Researcher: The target is a bacterial zinc-binding protein, with this sequence: MESSCTSGSKVLLYSCSGAANTGYLADQIARKLFADGVGKMTCLAAVGAGNSGYIEAARTADLAVVIDGCPVSCGEQIMDKLGIRHVHVSTTDFGIEKSKTAITAEVIDNVTEKVRTLICEKLKPVE

The starting minibinder is: GMSPEEYADAVRAVLADYGLEDDKFIASVVRLVAEQESDDEKAQGIIDFLSVHLMFNDVPEDEAREIKRRVRRAIRERENS

Folding the sequences together gives this model.
């Protein structure tokens, strides 16, 4: 599938993963969106560590998408603390249960498509 | 020391050779540098920010390394003049 909805837009993808199955899913969603040309995956840890160039990149992107792998929402907290506008996605919003739901290729594909739809909606001109 | 605009000029000069200069990116370099206190922090911030710019322009890894090296050199030459 072509990524025409994000063509010409600078979309940055951040995942906050960790050891849990939901964190693995967050990582896989970001990587698949990157592989599909929806956006570019970059370092959330650098933003959280206060690295000025990565913070500036996040602030100047057309869209920063933060995918958190658990309800603690560390990725969201990092961006909020720095005042960085972003779209927040939690893997638990899609019925994925920590330590229970098997993260199959089908699950990754299905949730990724939902996230892609959200990204496309956020890039549409406001009516 | 160098002004934020002088840092941006160094970056623009290098990027022009590759057709990669962008007025919005350069304006952001000015803002980024203005927020840093030390020369090393300014240079590192520019290089980190440039890495993302090169990624959006699909610059191959070897070429991206060369561009970053040239930018760092251009900054240091102006700092030492």
């Amino acid at each position: 599938m072509e990524s025409s909805c994000t063509s010409g837009s600078k979309v940055l993808l951040y995942s906050c993963s960790g050891a849990a199955n939901t964190g693995y899913l967050a990582d896989q969603i970001a990587r698949k969106l990157f592989a599909d040309g929806v956006g570019k995956m970059t370092c959330l840890a650098a933003v959280g560590a206060g690295n000025s160039g990565y913070i500036e990149a996040a602030r100047t992107a057309d869209l920063a998408v933060v995918i958190d792998g658990c309800p603690v929402s560390c990725g969201e907290q990092i961006m909020d603390k720095l005042g960085i506008r972003h779209v927040h996605v939690s893997t638990t919003d899609f019925g994925i249960e920590k330590s229970k739901t098997a993260i199959t290729a089908e699950v990754i594909d299905n949730v990724t498509e939902k996230v892609r739809t959200l990204i496309c909606e956020k890039l549409k001109p406001v009516e | 020391g160098m002004s934020p605009e002088e840092y941006a000029d160094a970056v623009r000069a290098v990027l022009a050779d590759y057709g990669l200069e962008d007025d919005k990116f350069i304006a952001s370099v000015v803002r980024l540098v203005a927020e840093q206190e030390s020369d090393d922090e300014k240079a590192q911030g520019i290089i980190d920010f440039l890495s993302v710019h090169l990624m959006f322009n699909d610059v191959p890894e070897d070429e991206a390394r060369e561009i970053k090296r040239r930018v760092r050199r251009a900054i240091r030459e102006r700092e030492n003049s």

Modeller: All structures and binding effects discussed here are predicted, not measured.

Researcher: The first mutant of the binder is F25Y+S38T. What do those residues touch?

Modeller: Neither Phe25, in helix 2, nor Ser38, in a loop, is in steady contact with the target. Predicted affinity is lower with the pair. The replacements make no stable contact either, so the interface doesn't explain the loss.

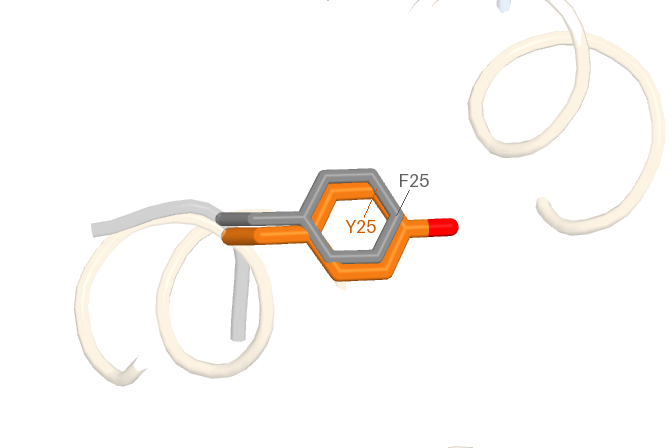
Close-up of F25Y, with the old side chain gray and the new one orange; target residues, blue in these close-ups, are too distant to appear. In every panel, a dashed line is a polar contact in that particular model; the discussion ignores those that don't recur across predictions.

Researcher: What about G45Y+F56V, both in helix 3?

Modeller: Gly45 grazes the target's Ser52 and Gly53, while Phe56 lies against its Lys10, Val11, Leu12 and Lys40. This mutant has much lower predicted affinity. Tyr45 meets target Asn51 and Ser52, but Val56 reaches only the two lysines. Losing the ring's hydrophobic cover may be costly, as may crowding at position 45, despite new binder hydrogen bonds to Asn51 and Ser52.

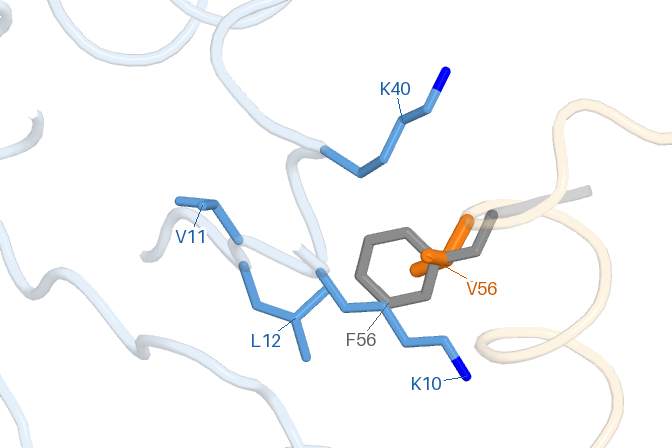
F56V beside target Lys10, Val11, Leu12 and Lys40.

Researcher: And E41R+I47V, in the same helix?

Modeller: Glu41 only brushes target Ser52, and Ile47 has no lasting contact. Predicted affinity is about the same, so the starting design remains the running best. Neither new residue engages the target, which probably explains why even a charge reversal is tolerated.

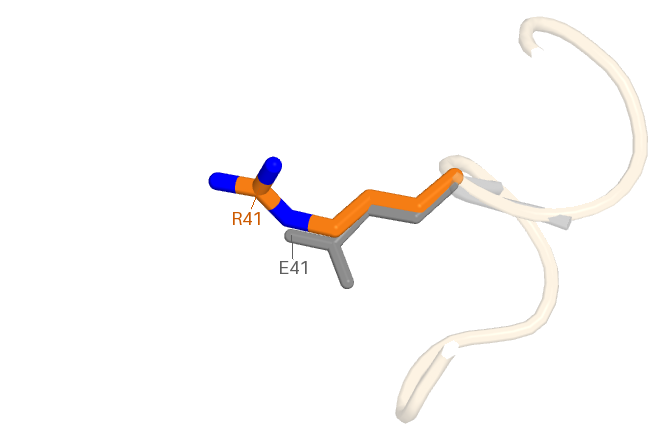
E41R, with no target residue near enough to draw.

Researcher: How does E35M+F49Q fare?

Modeller: Glu35, in helix 2, skims target Arg59, and Phe49, in helix 3, rests on target Gly53, Glu56 and Ala57. Here predicted affinity is far lower. Met35 just reaches Glu56, while Gln49 loses Ala57. New salt bridges, from binder Asp22 and Lys24 to target Lys10 and Asp62, don't compensate. Glycine and alanine leave a flat patch on the target helix that plausibly suits a ring better than a polar amide, though E35M may contribute.

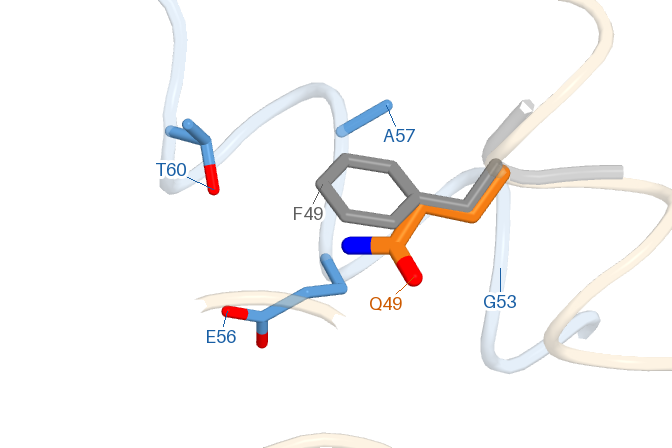
F49Q with target Gly53, Glu56, Ala57 and Thr60.

Researcher: Next is D48G+E63T.

Modeller: Asp48, in helix 3, leans on target Gly53 and Tyr54; Glu63, in helix 4, is off the interface. There is little change in predicted affinity. Gly48 keeps only glancing contacts, Thr63 makes none, and binder Leu32 loses target Ser52 and Gly53. However, binder Gln44 gains a backbone hydrogen bond to target Asn51, and binder Gln36 and Val52 settle against target Ser52 and Tyr54. These shifts may offset one another.

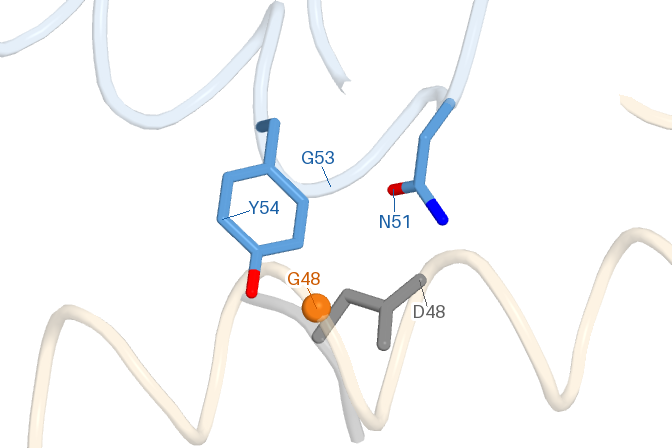
D48G near target Asn51, Gly53 and Tyr54.

Researcher: What happens with D23N+V33A?

Modeller: Both sit in helix 2 without a steady target partner. Predicted affinity is essentially unchanged. Asn23 and Ala33 also stay clear, so the lost charge and bulk seem to matter little.

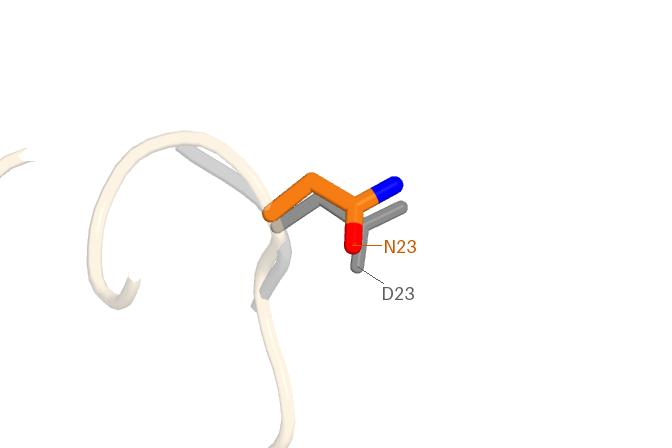
D23N, with no target residue within drawing range.

Researcher: And R31H+F49Y?

Modeller: Arg31, in helix 2, forms a salt bridge with target Glu56, and Phe49 covers the patch at target Gly53, Glu56 and Ala57. Predicted affinity comes out similar. His31 hydrogen-bonds to Glu56, while Tyr49 keeps the ring's contacts and adds a hydrogen bond to target Thr60. Each may preserve the essential chemistry, or a gain may hide a loss. Neither is carried forward.

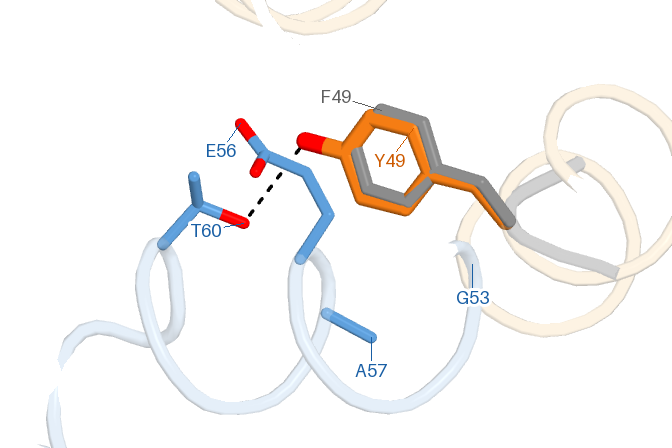
F49Y alongside target Gly53, Glu56, Ala57 and Thr60.

Researcher: What does L32I+G45Y do?

Modeller: Leu32, in helix 2, nestles against target Ser52, Gly53 and Glu56, and Gly45 lightly touches the first two. Predicted affinity is much lower, and the binder can't be placed reliably, so its new contacts are unknown. Both Tyr45 mutants do badly, suggesting too little room for a ring, but each has a second mutation, and isoleucine's branching near the backbone could also spoil the fit.

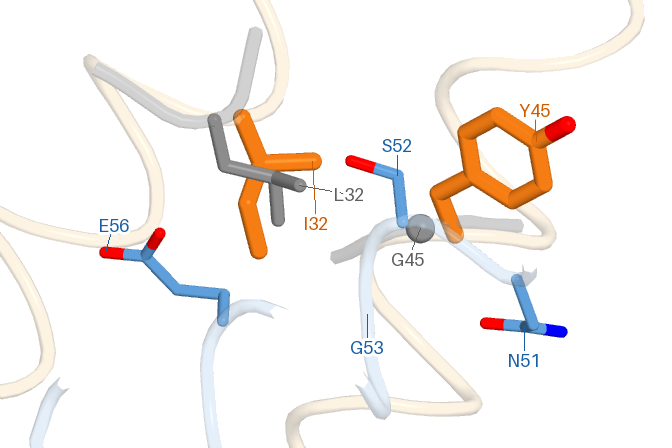
L32I+G45Y with target Asn51, Ser52, Gly53 and Glu56.

Researcher: How about A8V+Q36E?

Modeller: Ala8, in helix 1, is away from the interface, and Gln36, in a loop, grazes target Ser52. Predicted affinity is higher, making this the running best. Glu36 sits against Ser52 and hydrogen-bonds to it, while Val8 makes no target contact. A carboxylate is a good acceptor for a serine hydroxyl, which may explain the gain, but Val8 could be helping within the binder.

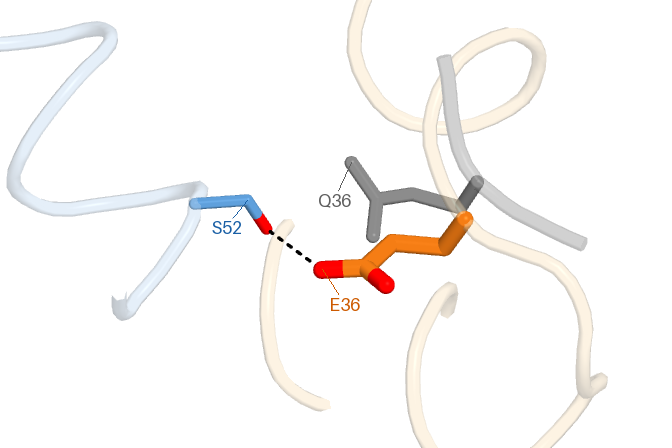
Q36E next to target Ser52.

Researcher: On that background, what about V29A+I47V?

Modeller: Neither Val29, in helix 2, nor Ile47 holds a target contact. Predicted affinity is far lower, with no trustworthy binding arrangement. I47V was tolerated beside E41R, so suspicion falls on V29A or the combination. Trimming two hydrophobic side chains may loosen the core that positions the binding helices.

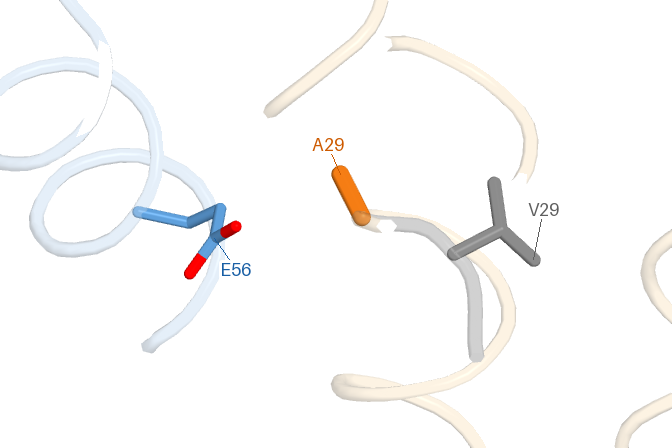
V29A, with the mutant overlaid on the earlier design's pose and target Glu56 drawn.

Researcher: And D58P+P60S, in the loop after helix 3?

Modeller: Asp58 makes a salt bridge with target Lys40, and Pro60 has no steady partner. The pair gives higher predicted affinity and joins A8V+Q36E in the running best. Neither new residue contacts the target, so the bridge is gone. Binder Val52 gains target Tyr54, while binder Leu32 loses target Gly53. Moving the rigid proline may reshape the loop and seat helix 3 better; the contacts alone don't explain the gain.

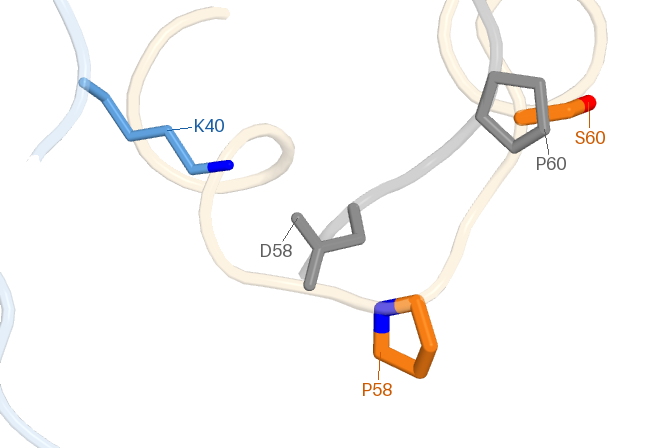
D58P+P60S with target Lys40.

Researcher: What comes of A16R+E36Q?

Modeller: Ala16, in helix 1, has no target contact, and Glu36 has its hydrogen bond to target Ser52. Predicted affinity hardly moves. Arg16 stays off the target, and Gln36 returns to a light touch on Ser52. Unless Arg16 compensates, that bond seems to be worth little here, which weakens the case for crediting Q36E earlier. The running best keeps Glu36.

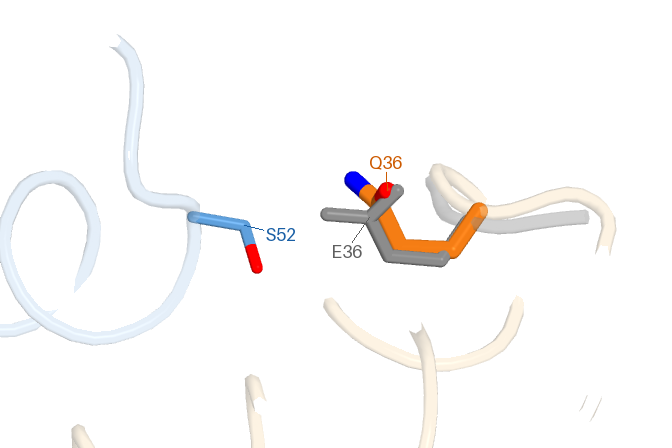
E36Q beside target Ser52.

Researcher: Next comes D23N+V30R.

Modeller: Asp23 and Val30 are helix 2 residues without lasting target contacts. Predicted affinity is lower, and their replacements touch nothing on the target consistently. Since D23N was tolerated with V33A, V30R is the likelier cause, perhaps because a long, charged side chain disturbs the binder's own packing.

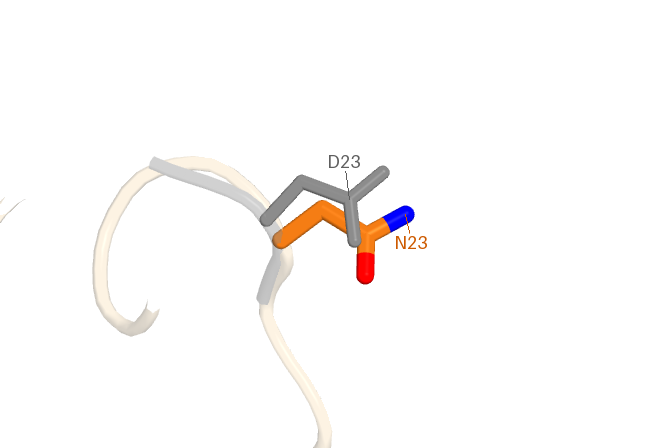
D23N, with no target residue close enough to show.

Researcher: What about V33A+S38T?

Modeller: Neither Val33 nor Ser38 engages the target. Predicted affinity stays about level, and the new residues also lie outside the interface. Tolerance of Thr38 here hints that F25Y caused the first mutant's loss, although the backgrounds differ.

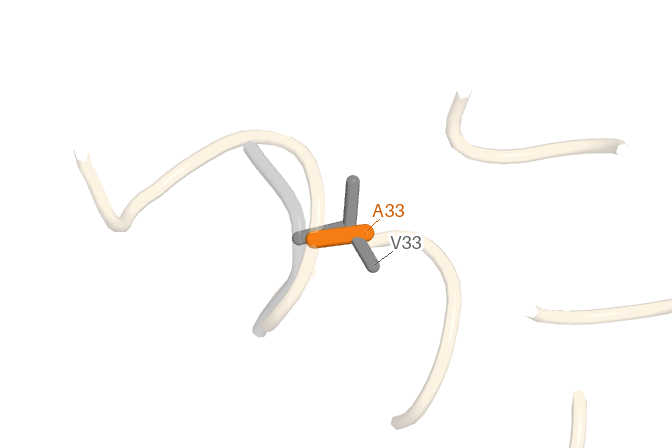
V33A, with no target residue in range.

Researcher: And D22E+V59I?

Modeller: Both are loop positions: Asp22 brushes target Lys10, and Val59 has no steady contact. Predicted affinity is much lower. Neither replacement holds on to the target, and losing such a faint contact hardly explains the drop. Each mutation adds only one carbon, so these loops may have tight geometric requirements.

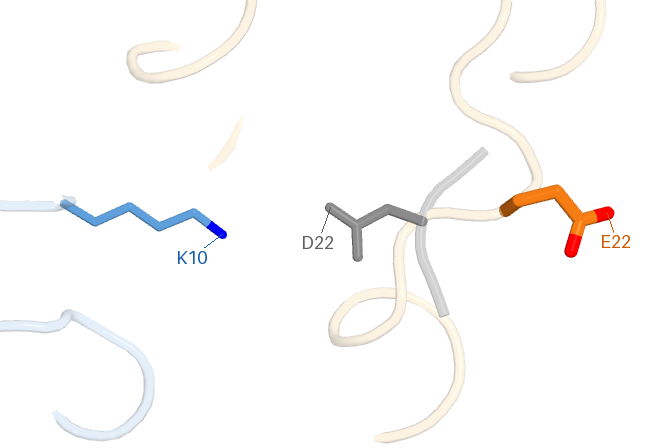
D22E near target Lys10.

Researcher: How does S28Y+R31N turn out?

Modeller: In the running best, both helix 2 residues hold target Glu56: Ser28 through close contact and a hydrogen bond, Arg31 through its salt bridge. The result is far lower predicted affinity. Tyr28 lies against target Thr60 instead, and the short, neutral Asn31 makes no steady contact. Depriving the carboxylate of both partners is the likely cost.

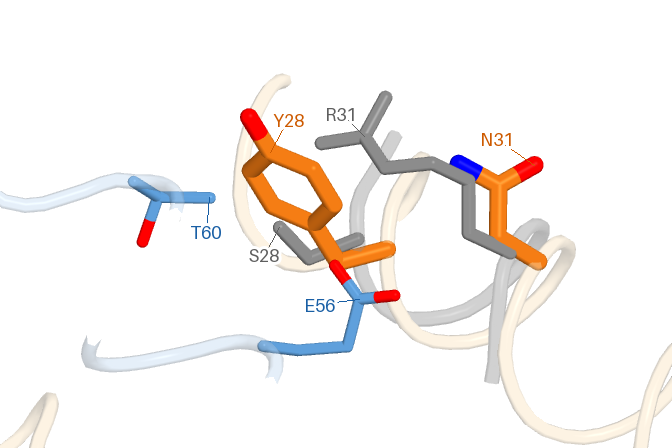
S28Y+R31N with target Glu56 and Thr60.

Researcher: And S28Y+R31H?

Modeller: This replaces the same two partners of target Glu56. Predicted affinity is again much lower. Tyr28 touches target Glu56 and Thr60 without a hydrogen bond, and His31 makes no stable contact. Histidine did reach Glu56 in R31H+F49Y, where Ser28 was present, so the bulky tyrosine may be holding it away.

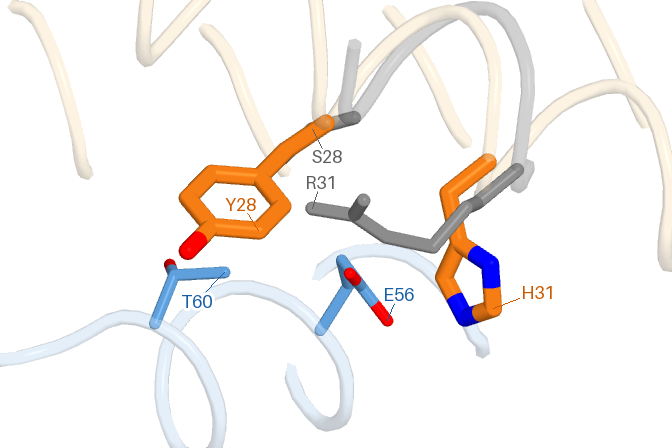
S28Y+R31H beside target Glu56 and Thr60.

Researcher: What does S28Q+E36P do?

Modeller: Ser28 and Glu36 hydrogen-bond to target Glu56 and Ser52, respectively. Predicted affinity is lower. Gln28 shifts to target Thr60 and Pro36 makes no contact, although binder Glu37 picks up a hydrogen bond to Ser52 and binder Leu32 regains target Gly53. A small donor seems to suit position 28, but proline may also strain its loop.

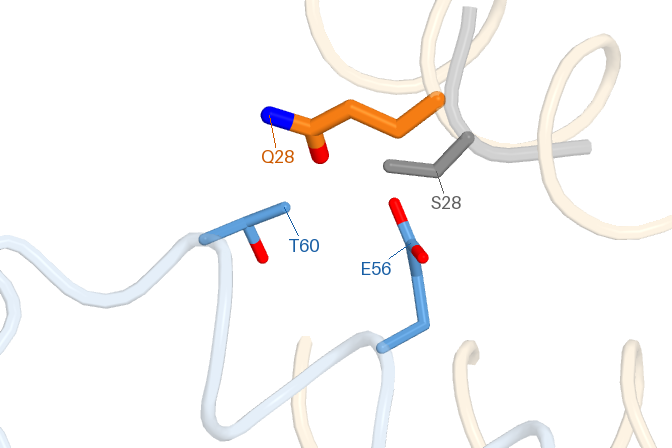
S28Q with target Glu56 and Thr60.

Researcher: Which design is best overall?

Modeller: The one carrying A8V+Q36E+D58P+P60S. Its predicted affinity is far higher than the starting design's, and its interface is modelled with confidence. Its sequence is: GMSPEEYVDAVRAVLADYGLEDDKFIASVVRLVAEEESDDEKAQGIIDFLSVHLMFNPVSEDEAREIKRRVRRAIRERENS

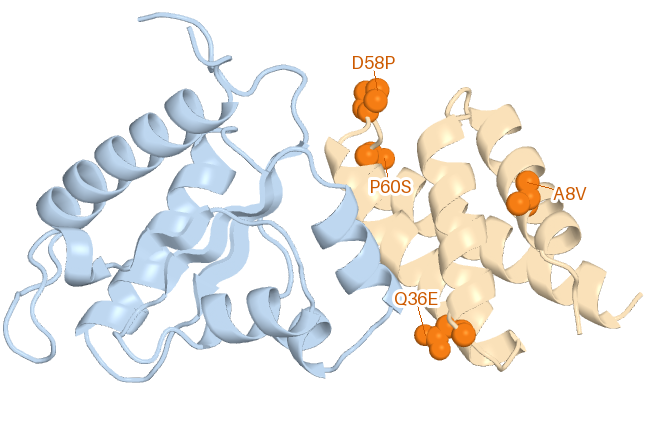
The whole final complex, with the target pale blue, the binder pale orange and side chains that differ from the start as orange spheres.

Researcher: What does this target want from a binder?

Modeller: The predictions favor hydrophobic cover from helix 3, although paired mutations make individual roles inferences. Position 49 suits an aromatic ring, phenylalanine or tyrosine, over target Gly53, Glu56 and Ala57. Position 56 suits a large hydrophobic residue spanning target Lys10, Val11, Leu12 and Lys40. Nearby, binder Val52 meets target Leu12, Tyr54 and Ala57, and binder Met55 lies against target Lys40, with a backbone hydrogen bond.

On helix 2, they favor a small hydrogen-bond donor at 28 and arginine, or possibly histidine, at 31, both facing target Glu56, with Leu32 resting on target Ser52 and Glu56. Binder Glu36 can hydrogen-bond to Ser52, but glutamine appears acceptable. Asp48's side chain seems dispensable, and the loop with Pro58 and Ser60 is favored despite giving up a salt bridge.

They argue against bulk at 28 or 45, a polar amide at 49 and a small side chain at 56. Care also extends to binder positions 22, 25, 29, 30 and 59, where mutations accompany lower predicted affinity despite little or no contact with the target.